How does an antibody hold a surface that mixes charged side chains, hydrophobic side chains and exposed backbone? Each polar group it covers gives up water and needs a replacement partner, while each nonpolar patch needs a matching shape. This site on the UPF0235 protein DCX07_04440, from Planctomycetota, poses both problems across its strands, loops and helices.

The target sequence is: MRQQAGGVVVAVKAVPGASRDRVVGVLGDCLKIATSTAAEKGKANRALAAALADVLGVSPKSVELVSGPTSPRKEFLVTGLSADEARRRLTEA

The binder is an antibody Fv with a heavy chain (HC) and a light chain (LC), and it starts as: VH: QVQLVQSGAEVKKPGASVKVSCKAFGYTIGDYELHWVRQAPGQGLEWVGWIFRRDDETNYAQKFQGRVTMTRDTSISTAYMELSRLRSDDTAVYYCARYKIMIGGFDIWGQGTMVTVSS VL: DIQMTQSPSSVSASVGDRVTIACRASESISSYLNWYQQRPGKAPQLLIYAASRLQSGVPSRFSGSGSGTDFTLTINSLQPEDFATYYCQQSYNMVVTFGGGTKLEIK

Residues are numbered sequentially along each chain, not by an antibody scheme. All structures and binding effects described here are computed predictions, not measurements.

The first mutant, HC Y32N, is expected to enhance affinity over the starting design. In CDR-H1, the tyrosine rests against target E92 and A93, whereas asparagine makes a hydrogen bond to the E92 backbone. That bond may be worth more than the ring's packing, even though HC R54 loses its salt bridge to target D54 and LC Y32 its hydrogen bond to the target V26 backbone. The replacement is carried forward.

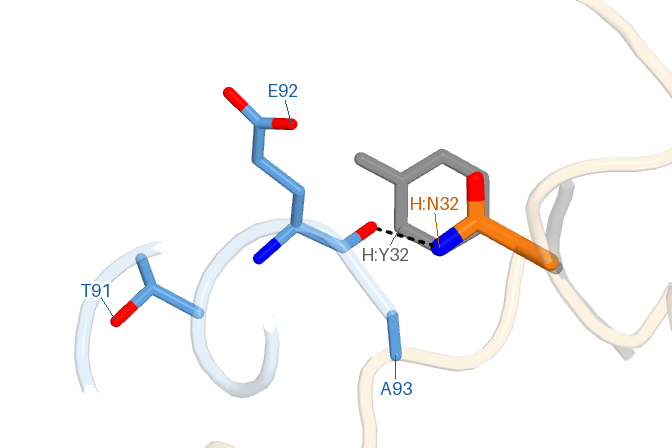
HC Y32N beside target T91, E92 and A93, with the old side chain in gray, the new one in orange and target residues in blue. These views use one predicted model apiece and draw its polar contacts as dashes; some don't hold up in repeat predictions, and the text doesn't count them.

HC E57D, in CDR-H2, is also expected to enhance affinity and is kept. In the best design so far, glutamate lies against target R20 without the salt bridge it has in the starting model. Aspartate, one methylene shorter, makes both the contact and the salt bridge. Either the charge pairing or the more compact side chain could be responsible.

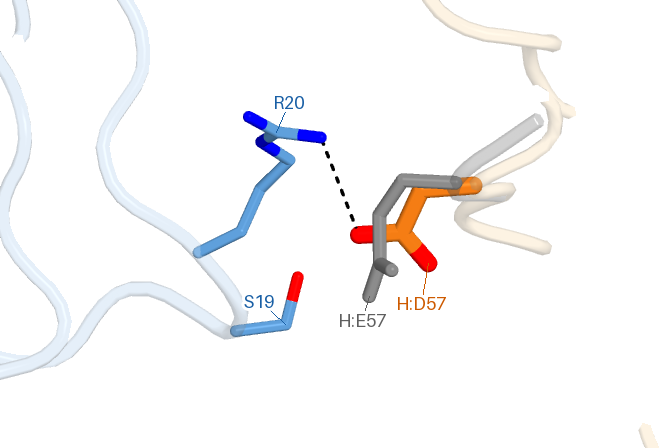
HC E57D with target S19 and R20.

In CDR-H3, HC I101F is expected to reduce affinity sharply, so isoleucine stays. Isoleucine sits against target V23, G25 and A93 and shares a backbone-to-backbone hydrogen bond with A93. Phenylalanine additionally reaches target L31, V55 and L90, but that bond disappears, as does the one from HC K100 to the target T91 backbone. The larger ring probably pushes the loop out of register, at a cost that extra hydrophobic contact cannot repay.

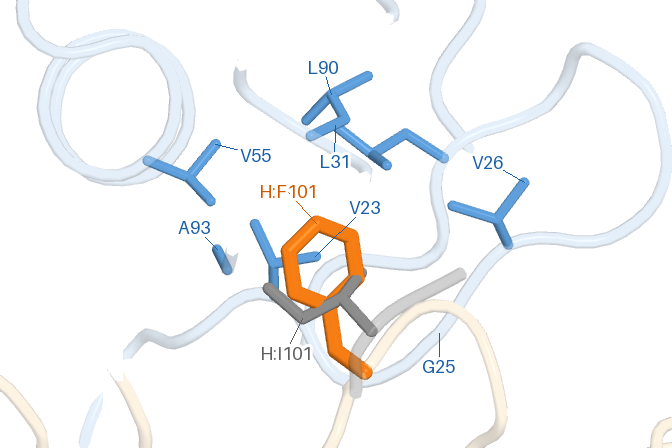
HC I101F among target V23, G25, L31, V55, L90 and A93.

Predicted affinity is essentially unchanged by LC M94F, in CDR-L3. Methionine contacts target A18 and A34, and phenylalanine adds V15 and G17. There seems to be room for a ring here, but the wider contact brings no clear benefit, and the replacement is not adopted.

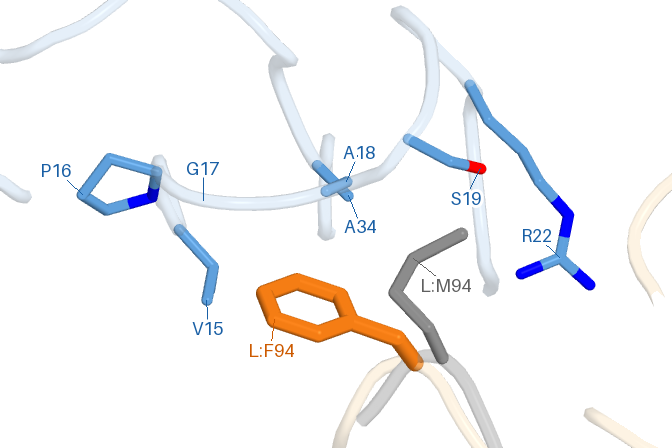
LC M94F near target V15, G17, A18 and A34.

The mutant HC Y99I is expected to reduce affinity greatly. This CDR-H3 tyrosine makes a hydrogen bond to the backbone of target V24, in a strand. Isoleucine has neither the reach nor the hydroxyl, which plausibly explains the loss, although its own placement is too uncertain to interpret. Tyrosine is retained.

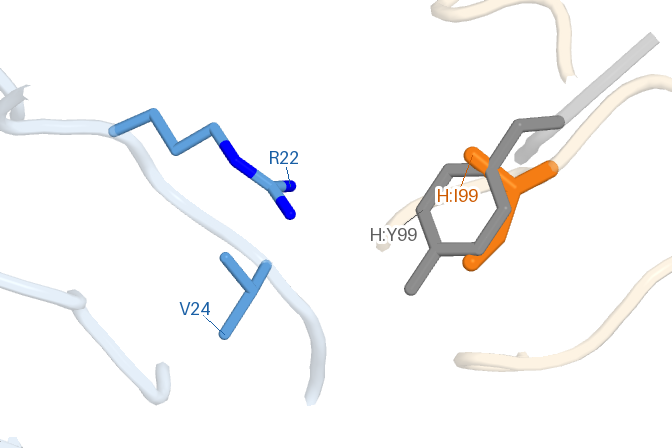
HC Y99I with target R22 and V24.

Further along CDR-H3, HC G104N is expected to enhance affinity. Glycine only grazes target V24, while asparagine lies against target G25 and bonds to the V26 backbone. LC Y32 adjusts too, trading its contacts with target V24 and G25 for packing on L27 and a hydrogen bond to the G28 backbone. The gain may come from giving the strand a new polar partner, and this mutant becomes the best design so far.

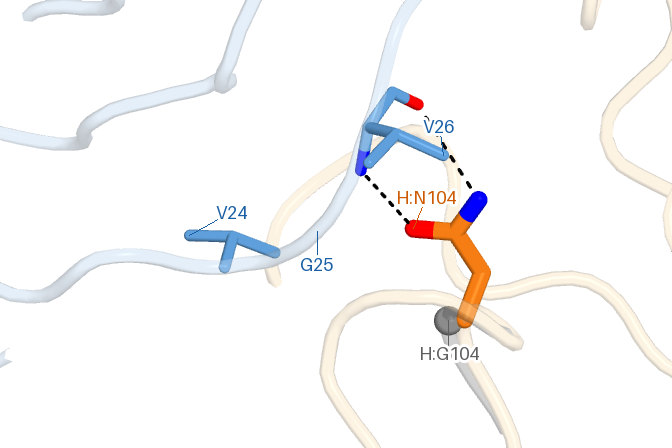
HC G104N alongside target V24, G25 and V26.

With HC D57S, expected affinity holds about level, and aspartate remains. Serine exchanges the packing and salt bridge with target R20 for a hydrogen bond to the same residue. A negative charge therefore seems optional here. Taken with the glutamate result, this suggests that a short polar side chain is what suits the position.

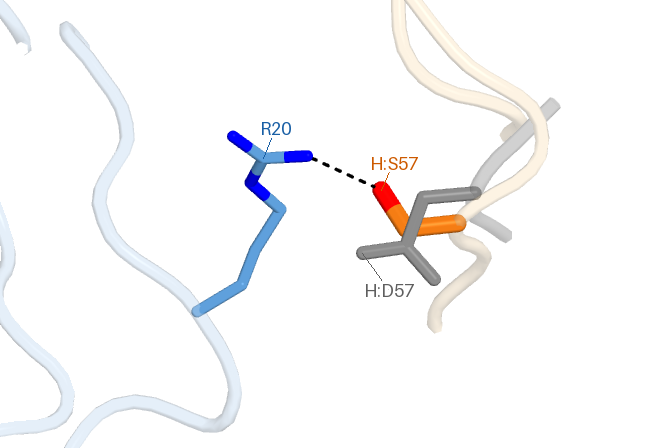
HC D57S next to target R20.

HC R54G, in CDR-H2, likewise makes little difference to predicted affinity. Arginine touches target D54 in a helix and bonds to its backbone, whereas glycine has no lasting contact. Those interactions apparently contribute little overall, perhaps because ordering a long, flexible side chain offsets their value. The design keeps arginine.

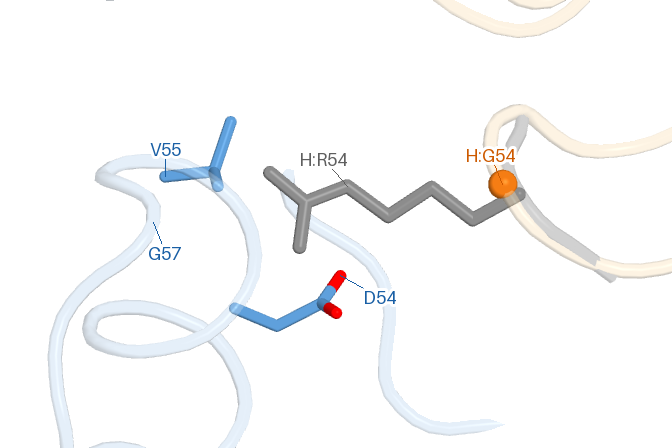
HC R54G with target D54, V55 and G57.

Next door, HC D55M is expected to reduce affinity and is set aside. Aspartate forms a salt bridge with target R20, which the uncharged methionine merely brushes. The likely cost is the lost charge pair, with no hydrogen bond to stand in for it as serine's does at HC position 57.

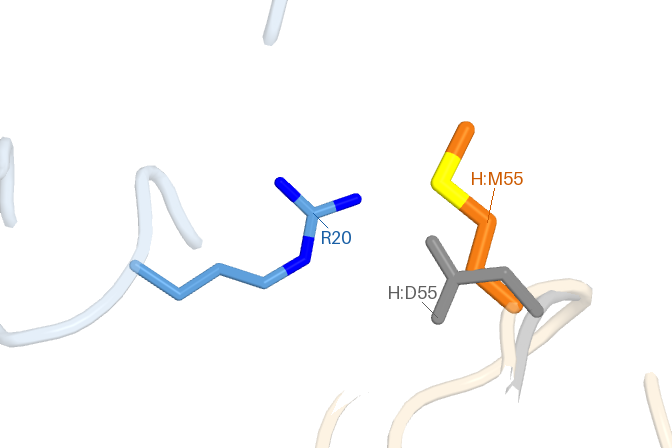
HC D55M beside target R20.

A large reduction in affinity is expected from HC N32E. Asparagine's hydrogen bond to the target E92 backbone gives way to a glancing contact, and HC R54 loses its bond to the target D54 backbone. Glutamate cannot donate a hydrogen bond as an amide can, and it brings negative charge near an acidic residue. Both may contribute, and asparagine stays.

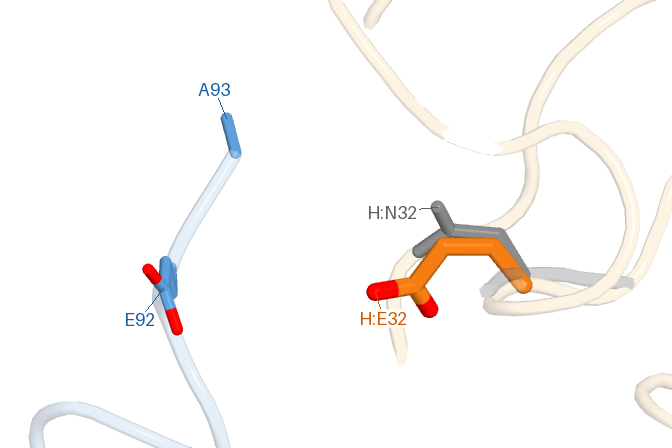
HC N32E near target E92 and A93.

HC E33Y, also in CDR-H1, is expected to reduce affinity markedly. Glutamate lies against target R22 and pairs with its charge, while tyrosine instead bonds to the target V23 backbone. HC D57 picks up a salt bridge to R22, but HC W50 loses contact with target R20 and R22, and HC F52 with R20. The glutamate, which is retained, appears to help organize both arginines against these aromatic rings.

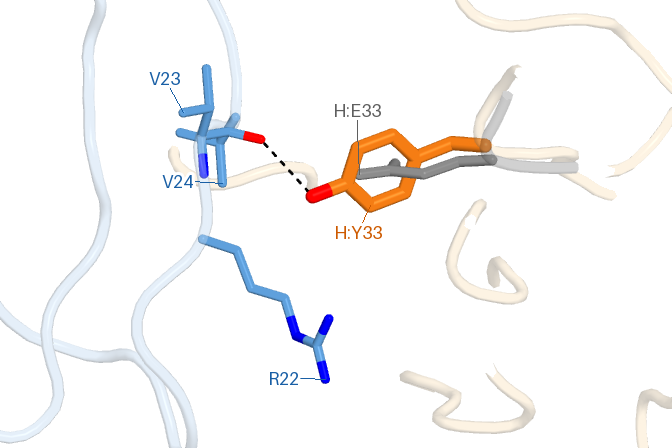
HC E33Y with target R22, V23 and V24.

The double mutant LC Y32N/M94L is expected to enhance affinity, and both replacements are carried forward. In CDR-L1, tyrosine contacts target V26 and L27 and bonds to the G28 backbone, whereas asparagine bonds to the V26 backbone. In CDR-L3, leucine keeps methionine's contact with target A18 and exchanges A34 for V24. Meanwhile, HC N104 no longer rests on target G25. The pair may fit the strand better, but neither replacement is tested alone, so neither can claim the credit.

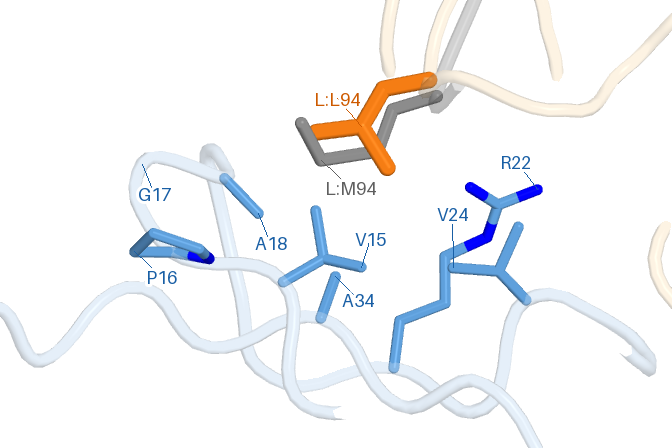
LC M94L among target A18, R22, V24 and A34.

HC R54K is expected to leave affinity about where it is, and is not taken up. Lysine preserves the hydrogen bond to the target D54 backbone but lacks the salt bridge that arginine makes in the best design so far. As with glycine, the result suggests that little depends on this side chain.

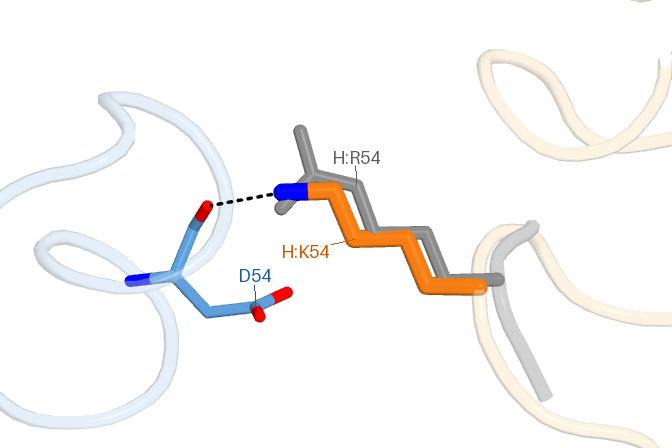
HC R54K next to target D54.

No appreciable change in affinity is predicted for HC M102L, in CDR-H3. Methionine spans target V26 and L90, while leucine contacts L90 and T91. Either hydrophobic side chain seems able to cover this part of the helix, and methionine stays.

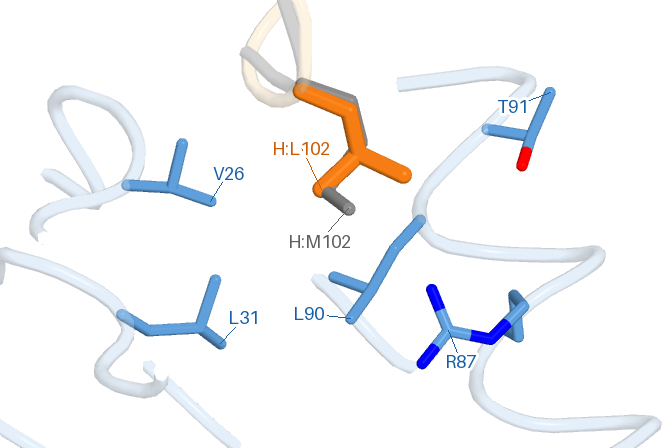
HC M102L with target V26, L90 and T91.

HC H35D, in CDR-H1, is expected to reduce affinity substantially, so histidine is kept. Histidine makes only marginal contact with target R22, and aspartate has no steady target contact, but the surroundings rearrange. HC E33 loses its salt bridge to R22, and HC W50 separates from target R20 and R22. New links form from HC D55 to target R22, and from HC N32 and R53 to the backbones of target A93 and V23, respectively, without making up the loss. A second carboxylate near HC E33 probably disturbs how the arginines are held.

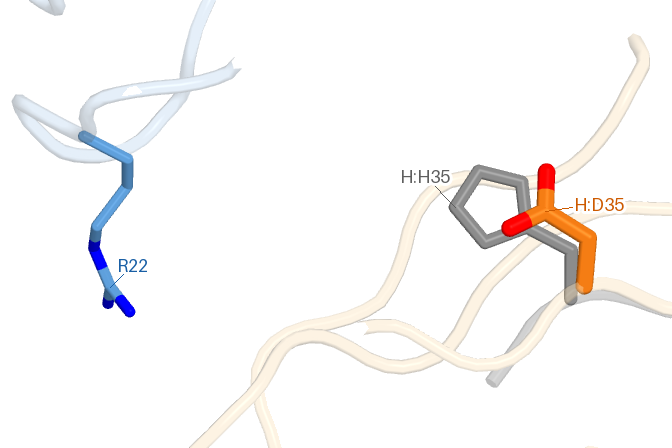
HC H35D near target R22.

The best design overall combines HC Y32N/E57D/G104N with LC Y32N/M94L. Its interface is modelled with confidence, and its predicted affinity is far above that of the start.

Its sequence is: VH: QVQLVQSGAEVKKPGASVKVSCKAFGYTIGDNELHWVRQAPGQGLEWVGWIFRRDDDTNYAQKFQGRVTMTRDTSISTAYMELSRLRSDDTAVYYCARYKIMINGFDIWGQGTMVTVSS VL: DIQMTQSPSSVSASVGDRVTIACRASESISSNLNWYQQRPGKAPQLLIYAASRLQSGVPSRFSGSGSGTDFTLTINSLQPEDFATYYCQQSYNLVVTFGGGTKLEIK

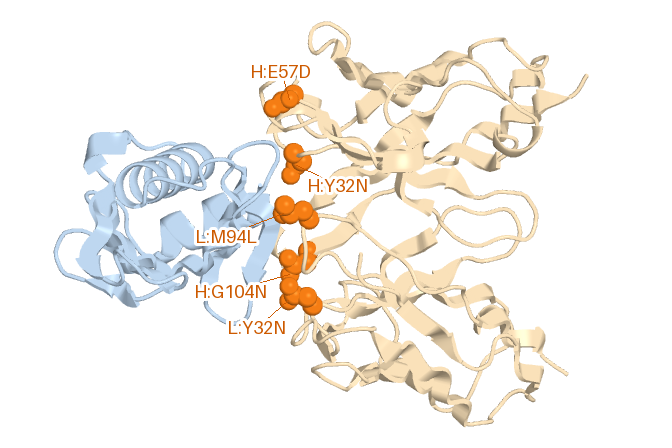
The whole final complex, with the target in pale blue, the binder in pale orange and side chains that differ from the start as orange spheres.

The predictions favor a binder that surrounds target R20 and R22 with acids and aromatic rings. HC E33 and D55 supply the charge partners, HC W50 and F52 the flat surfaces, and HC position 57 a short polar side chain. HC H35 appears to support this arrangement despite its slight direct contact.

They also favor hydrogen bonds to the target backbone: tyrosine at HC 99 for target V24, asparagine at HC 104 for V26, and asparagine at HC 32 for E92. Asparagine at LC 32 is favored together with leucine at LC 94. For the hydrophobic surface around target V23 and L90, isoleucine suits HC 101, and either methionine or leucine suits HC 102. HC 54 tolerates both glycine and lysine.

What the predictions advise against is removing the acids at HC 33 or 55, adding acids at HC 32 or 35, giving up the hydrogen bond at HC 99, or placing a bulky ring at HC 101. On this target, they reward well-placed polar partners more than simply touching more residues.